Fitting a nanobody to a Malassezia protein

How does a binder grip a surface where oily and charged groups lie side by side? Covering a hydrophobic patch is usually rewarding, but stripping water from a neighbouring charge is costly unless a partner replaces it. That is the problem at this site, which spans helices, strands and loops of a ribosomal protein/NADH dehydrogenase domain-containing protein from Malassezia.

The target sequence, possibly one domain of the protein: MSSVLSKAFPAVVKEIRLHLSPTGTGSAGARKFLETNYKTIKQNNPNLPFLVREAEKTPARLIMRMERGAERDVDINALEPRAIEKKIAELLK

The starting nanobody: QVQLVESGGGLVQAGGSLRLSCTASGRTSSIAVMAWFRQAPGKEREFLATVDWDLGRTYYMDSVKGRFTISRDKGKNTVYLQMDSLKPEDTAVYYCTADTYDDPDETYWGQGTQVTVSS

Modelled complex:
Amino acid sequence: MSSVLSKAFPAVVKEIRLHLSPTGTGSAGARKFLETNYKTIKQNNPNLPFLVREAEKTPARLIMRMERGAERDVDINALEPRAIEKKIAELLK
Amino acid sequence: QVQLVESGGGLVQAGGSLRLSCTASGRTSSIAVMAWFRQAPGKEREFLATVDWDLGRTYYMDSVKGRFTISRDKGKNTVYLQMDSLKPEDTAVYYCTADTYDDPDETYWGQGTQVTVSS
Repeated sequence: MSSVLSKAFPAVVKEIRLHLSPTGTGSAGARKFLETNYKTIKQNNPNLPFLVREAEKTPARLIMRMERGAERDVDINALEPRAIEKKIAELLK
Repeated sequence: QVQLVESGGGLVQAGGSLRLSCTASGRTSSIAVMAWFRQAPGKEREFLATVDWDLGRTYYMDSVKGRFTISRDKGKNTVYLQMDSLKPEDTAVYYCTADTYDDPDETYWGQGTQVTVSS
């Protein structure tokens, strides 16, 4: 139980947005990541907005909005769920 | 701002069913996601299910998957939680929540509706 997802994100994180395609192969890992981890993220962060935006041909991308309006984002297209988790851990540093 | 009002709670016997409703008002066009949580006496708040407002994609906690169904009616600005095969451990206050595009710093919460499952 050492996943970055197993506990609340730092309070400086104000919003998470996940952009992906409902059918594109580049989003298959992101879709699987959501199916597996969305519940854990919401359970551990009940007051943190977590928005999922789906559109055809959208490359998978994760955006964290931090305090004072700062944003950090990462390309997660074609990444498998474990790799997506690692990218999230890197954004939180 | 968005206001959320839950309804449909009450007393039901074990094995029974109940349908909760949550109606949103105010700036409802900004709603991105709605969800249900519950809190039993002496326990931490528990996430149950969520629905993406535009596309209707749903995610469930494993403990309720197959027994609870979340759905939404965009025309009525309402999210539902259908609860089947209810057990005494489902006794809790059930809360509706909304995440919005235009006020992204916080999640909106309803006041809650009590569900009591008797044996």

Every structure and outcome here is computed, with no assay behind any verdict. Numbering is sequential along each chain and follows no antibody scheme. Each step mutates the incumbent, the best nanobody so far, and is judged against it.

Step 1. Suppose we can only afford variants that improve binding. Does L55F qualify?

Result: It does; predicted binding rises sharply, and the variant becomes the incumbent. In CDR2, the new ring rests against target E54 just as leucine does. Binder T107 gains a backbone hydrogen bond with target N47, while binder P104 stops packing against target E15 and R65. These shifts do not readily explain so large a gain.

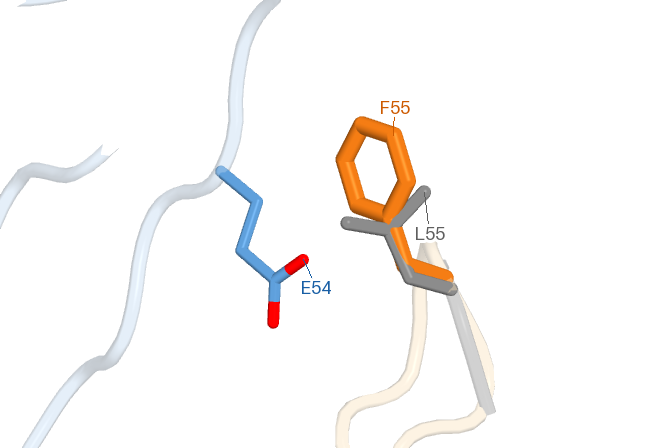
L55F beside target E54, with the old side chain gray, the new one orange and the target blue. In every panel, a dashed line is a polar contact in that particular model; the text counts only contacts that most of the models share.

Step 2. How would you characterise the impact of D52F+D105G on the bound state?

Result: The modelled bound state is stabilised, and both mutations are kept. In CDR2, an aspartate that grazes target V52 becomes a ring lying against target Y38 and V52, plausibly a better match for those largely nonpolar side chains. In CDR3, position 105 trades a salt bridge with target R65 for a backbone hydrogen bond to target E15. The backbone bond gained in step 1 disappears, among other contacts. Neither mutation can be credited alone.

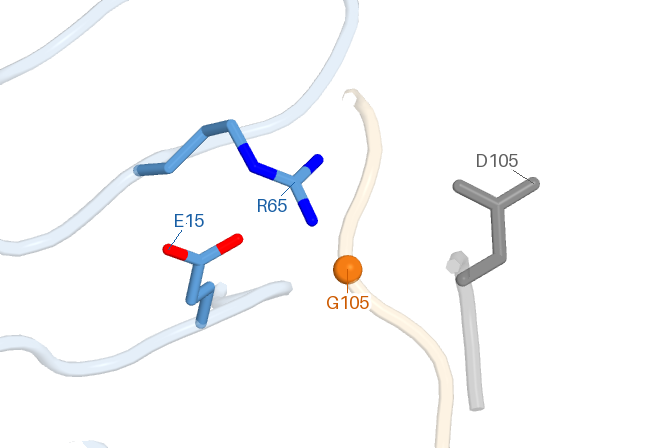
D105G near target E15 and R65, with the old binder laid onto the new pose.

Step 3. In which direction, if any, does R57N move binding?

Result: Steeply downward in the prediction, so the incumbent stays. The CDR2 arginine lies along target E54 and forms a salt bridge with it, whereas the short, neutral asparagine hardly reaches it. Losing that pairing is the likely cost.

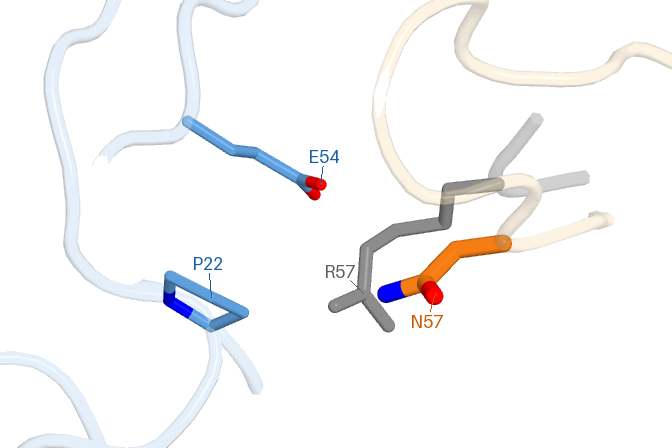
R57N with target P22 and E54.

Step 4. Is Y59S+D99F favourable or unfavourable for binding?

Result: Strongly unfavourable, as computed, and neither is kept. In CDR2, serine gives up most of the tyrosine's contact with the target's helical L34, E35 and Y38. In CDR3, phenylalanine meets target P49 and L51 but forfeits the aspartate's salt bridge to target K42 and its hydrogen bond to the target F50 backbone. Binder T50 also loses its hydrogen bond to target Y38. Either mutation could be responsible, or both.

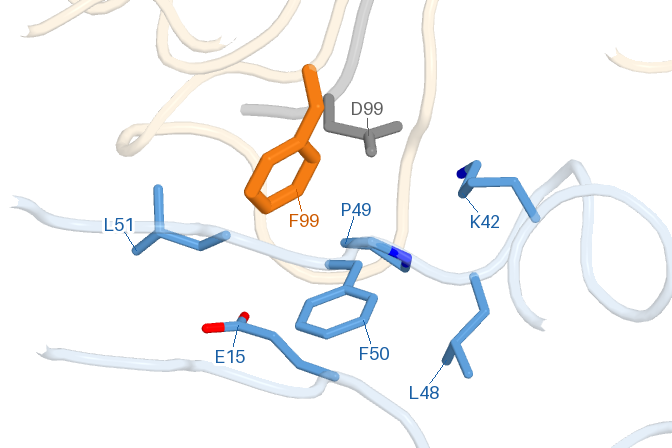
D99F among target E15, K42, L48, P49, F50 and L51.

Step 5. How does F55L+T107I change binding?

Result: It erodes predicted binding, and the pair is dropped. Leucine at 55 touches target P22 and E54. In CDR3, isoleucine spreads across target N47, L48 and P49 but lacks the hydroxyl that bonds threonine to the N47 backbone. That loss may matter, though it cannot be separated from the reversal of step 1.

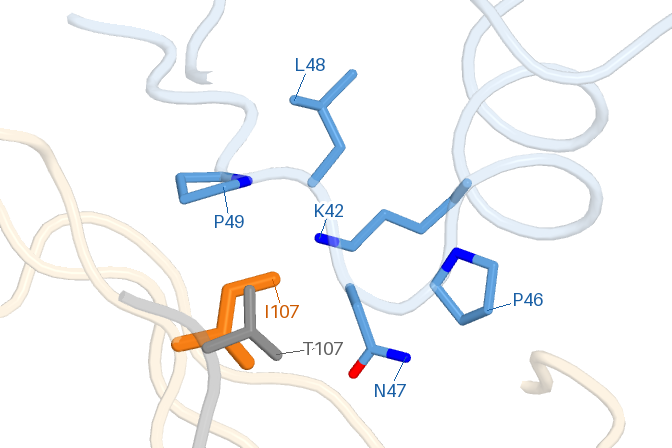
T107I with target K42, P46, N47, L48 and P49.

Step 6. If our budget covers only improvements, does Y101F qualify?

Result: It doesn't; predicted binding is about flat, so tyrosine stays. This CDR3 tyrosine only skims target L51 and R53, while phenylalanine settles against both and reaches target R17. Binder D54 also gains a salt bridge with target R53. The added contacts bring no evident benefit.

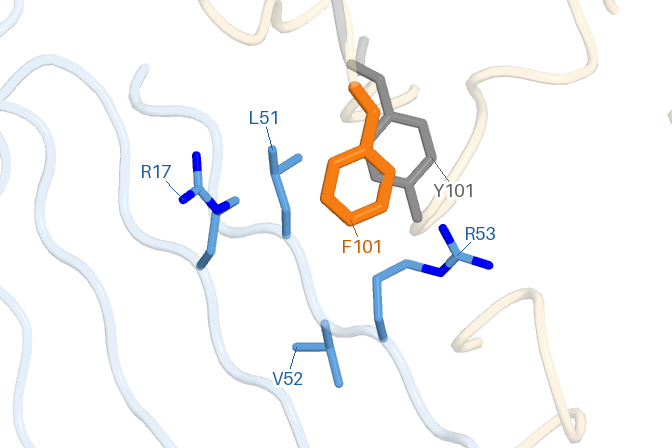
Y101F with target R17, L51, V52 and R53.

Step 7. What does F55K do to the bound state?

Result: Its computed stability is essentially unaltered, and the incumbent stands. Lysine leans on target E54 as the ring does, with no salt bridge despite the opposite charges. An aromatic ring appears dispensable here.

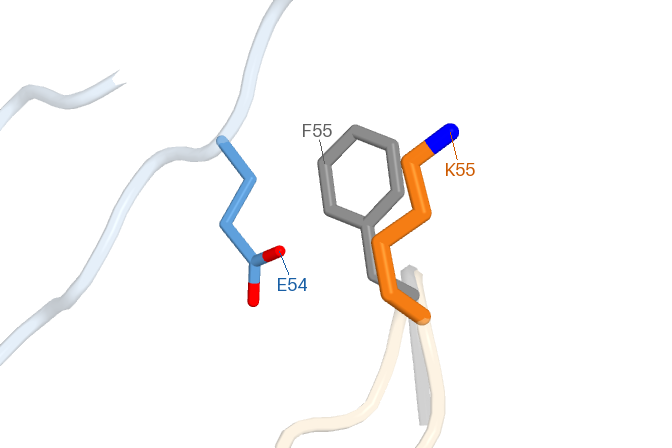
F55K beside target E54.

Step 8. Which way, if at all, does binding shift with F52W?

Result: Downward; predicted binding deteriorates, and phenylalanine stays. Tryptophan keeps contact with target Y38 and V52 and extends to target L34 and E54, but binder Y59 loses its hold on target Y38. The larger ring may be crowding a useful neighbour.

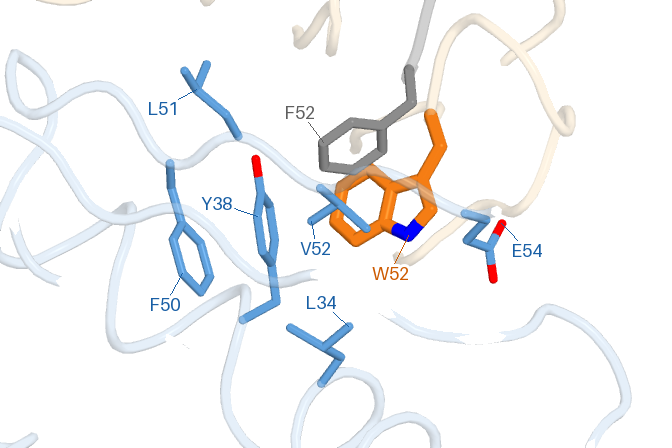
F52W among target L34, Y38, F50, L51, V52 and E54.

Step 9. Would you call T50S favourable or unfavourable?

Result: Neither; it looks neutral in the prediction and is not adopted. Both threonine and serine at this CDR2 position touch target Y38 and hydrogen-bond to it, which suggests that threonine's extra methyl contributes little.

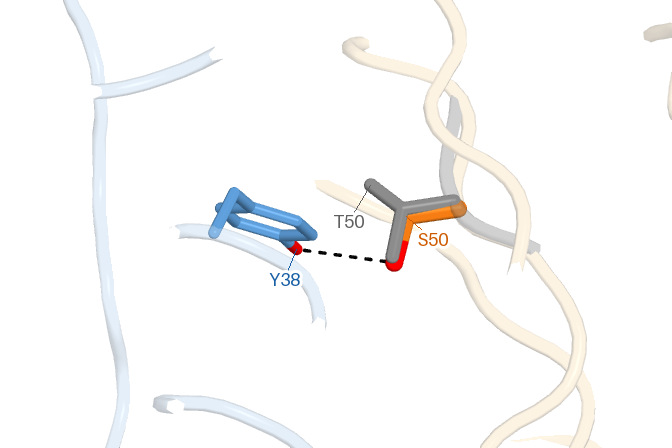
T50S beside target Y38.

Step 10. Briefly, what does Y59W do to binding?

Result: It severely erodes predicted binding, so tyrosine remains. Tryptophan meets the same target residues, L34, E35 and Y38, and contacts are even gained elsewhere, so the contacts do not explain the drop. Perhaps the bulkier ring fits the helix less well.

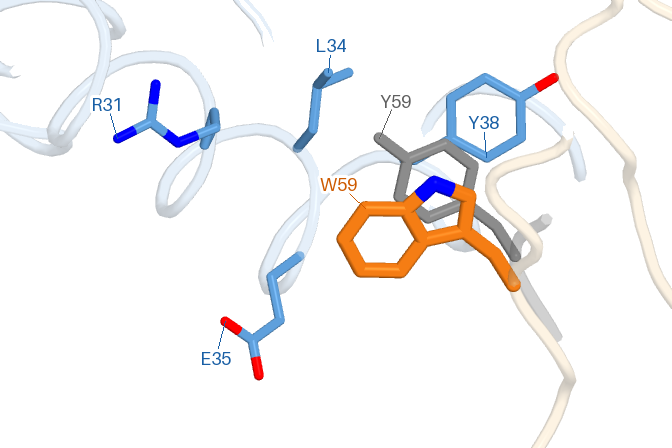
Y59W with target R31, L34, E35 and Y38.

Step 11. We are paying only for better binding. Does T50R qualify?

Result: It doesn't; predicted binding falls a long way. Arginine gains a salt bridge to target E35 but gives up the hydrogen bond to target Y38. Binder F47, in the framework, loses its packing against target K42 and Q43, and binder Y59 parts from target L34. The long side chain seems to disturb more than its charge repays.

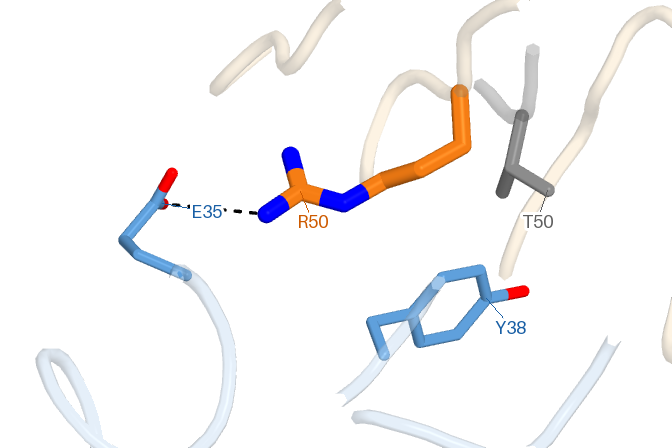
T50R with target E35 and Y38.

Step 12. How does the bound state respond to D99L?

Result: Its modelled stability hardly changes, so aspartate stays. Leucine gives up the salt bridge to target K42 and the backbone hydrogen bond at target F50, but nestles against target P49, F50 and L51. Hydrophobic contact plausibly offsets the polar losses.

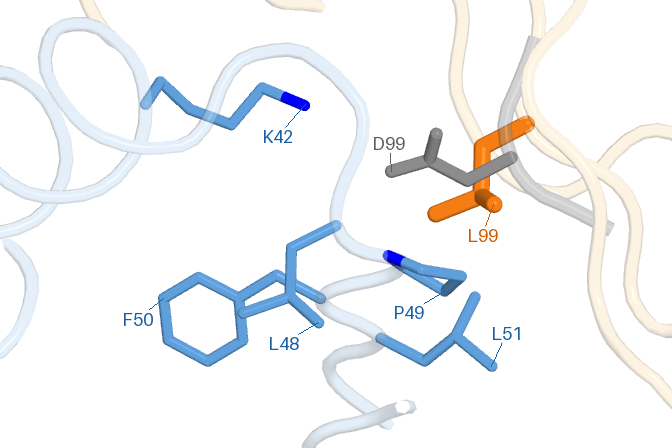
D99L among target K42, L48, P49, F50 and L51.

Step 13. For R57A, what is the direction of any change in binding?

Result: Downward; computed binding weakens, and arginine stays. Alanine makes no lasting contact with the target, which again points to the value of the salt bridge with target E54.

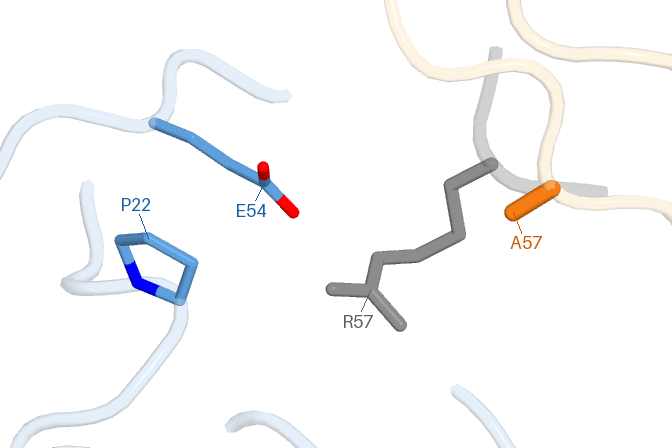
R57A with target P22 and E54.

Step 14. Is R57Y favourable or unfavourable?

Result: Highly unfavourable in the prediction, and it is set aside. Tyrosine still lies against target E54 but offers no positive charge. Contact alone apparently cannot replace the ion pair.

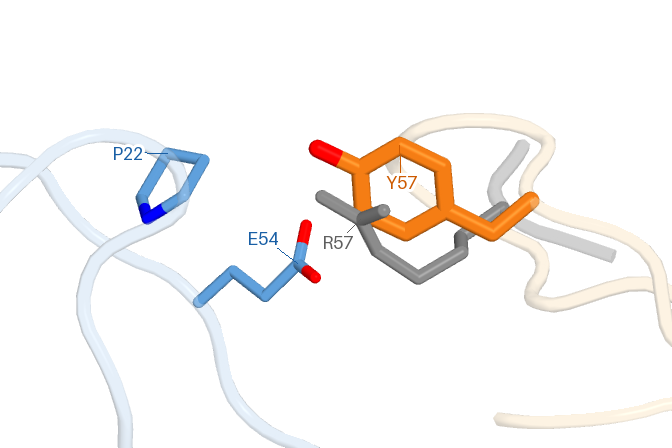
R57Y with target P22 and E54.

Step 15. How, in short, does D99F alone change binding?

Result: It erodes predicted binding, and the incumbent holds. The ring touches target L48, P49 and L51 while losing the aspartate's polar bonds. Leucine loses those too at no clear cost, so the ring's size or shape is the likelier problem. The drop is smaller than in step 4, suggesting that Y59S does harm of its own there.

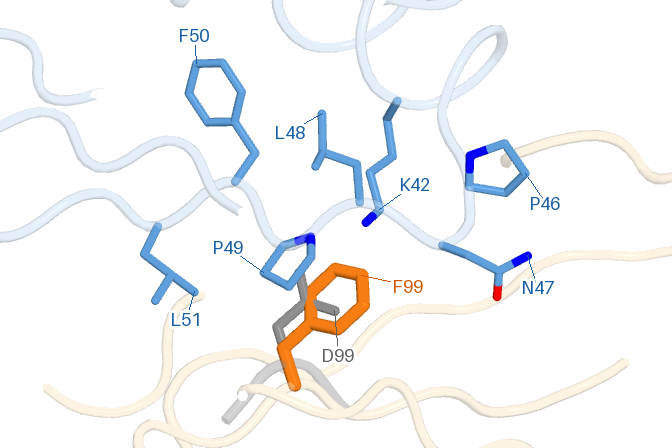
D99F among target K42, P46, N47, L48, P49, F50 and L51.

Step 16. With funds only for improvements, does F55T qualify?

Result: It doesn't; expected binding is roughly level. Threonine maintains the contact with target E54. Like lysine, it indicates a tolerant position and leaves the large gain of step 1 unexplained.

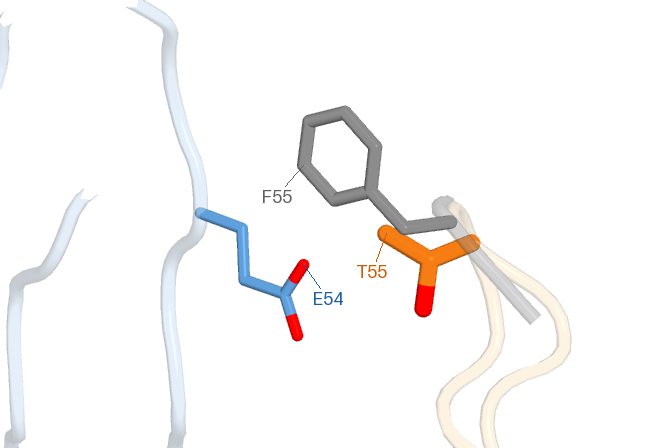
F55T beside target E54.

Step 17. How would you describe the effect of R57P on the bound state?

Result: The modelled bound state is destabilised, so arginine is retained. Proline loses the salt bridge to target E54 and finds no stable contact in its place. The contacts do not tell us why proline and alanine cost less than asparagine and tyrosine.

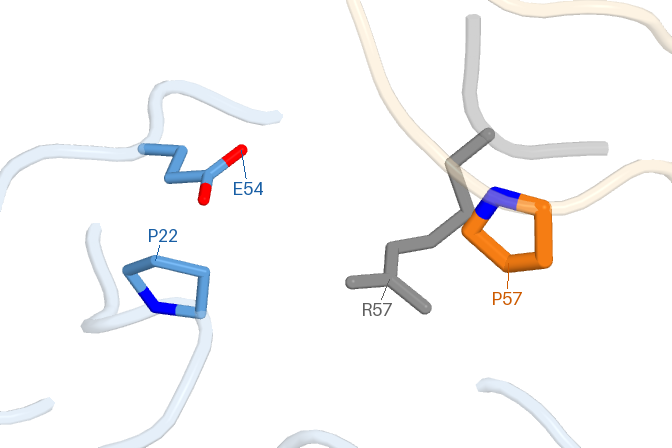
R57P with target P22 and E54.

Step 18. In which direction, if any, does V33E move binding?

Result: Upward; predicted binding improves, and the variant becomes the incumbent. The CDR1 valine only brushes target Y38, F50 and L51, whereas glutamate forms a salt bridge with target K42, which also keeps its pairing with binder D99. The gain probably comes from adding a complementary charge where there is little contact to lose.

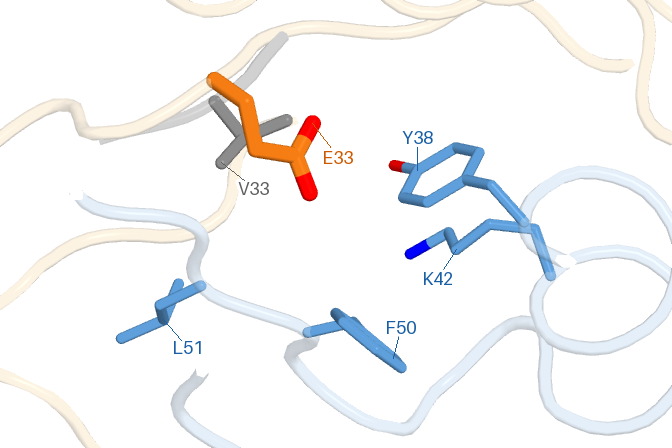
V33E with target Y38, K42, F50 and L51.

The best design overall carries V33E+D52F+L55F+D105G. It is predicted to bind far better than the starting nanobody, and its interface is modelled with confidence.

Its sequence: QVQLVESGGGLVQAGGSLRLSCTASGRTSSIAEMAWFRQAPGKEREFLATVFWDFGRTYYMDSVKGRFTISRDKGKNTVYLQMDSLKPEDTAVYYCTADTYDDPGETYWGQGTQVTVSS

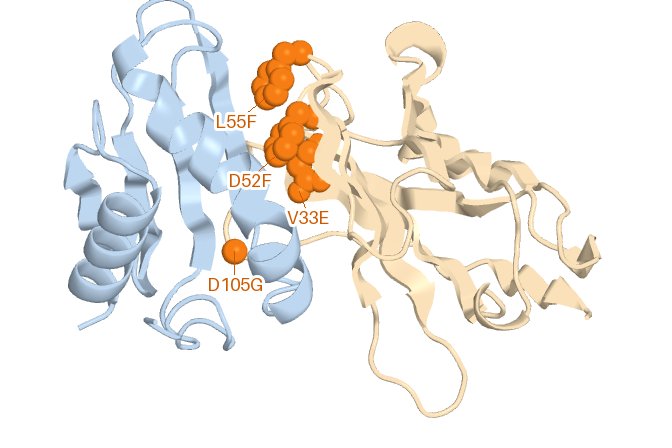
The whole final complex, with the target pale blue, the binder pale orange and the side chains that differ from the start as orange spheres.

So what does this target want from a binder? The predictions favour aromatic rings gathered around target Y38, with matched charges nearby. That means tyrosine at binder position 59, phenylalanine at 52 (though its gain comes jointly with G105), and a small hydroxyl-bearing side chain at 50. The preferred charges are arginine at 57 for target E54 and glutamate at 33 for target K42. Binder position 99 accepts aspartate or leucine, and 55 accepts phenylalanine, lysine or threonine. The binder's framework residues F37, R45, F47, M61, D62 and W109 also carry the modelled interface, although no step tests them, and its T107 bonds to the target N47 backbone.

The predictions argue against replacing binder R57, returning to leucine at 55 and, probably, shrinking binder Y59. They also disfavour extra bulk in the form of tryptophan at 52 or 59, arginine at 50 or phenylalanine at 99, even when the larger side chain brings new contacts.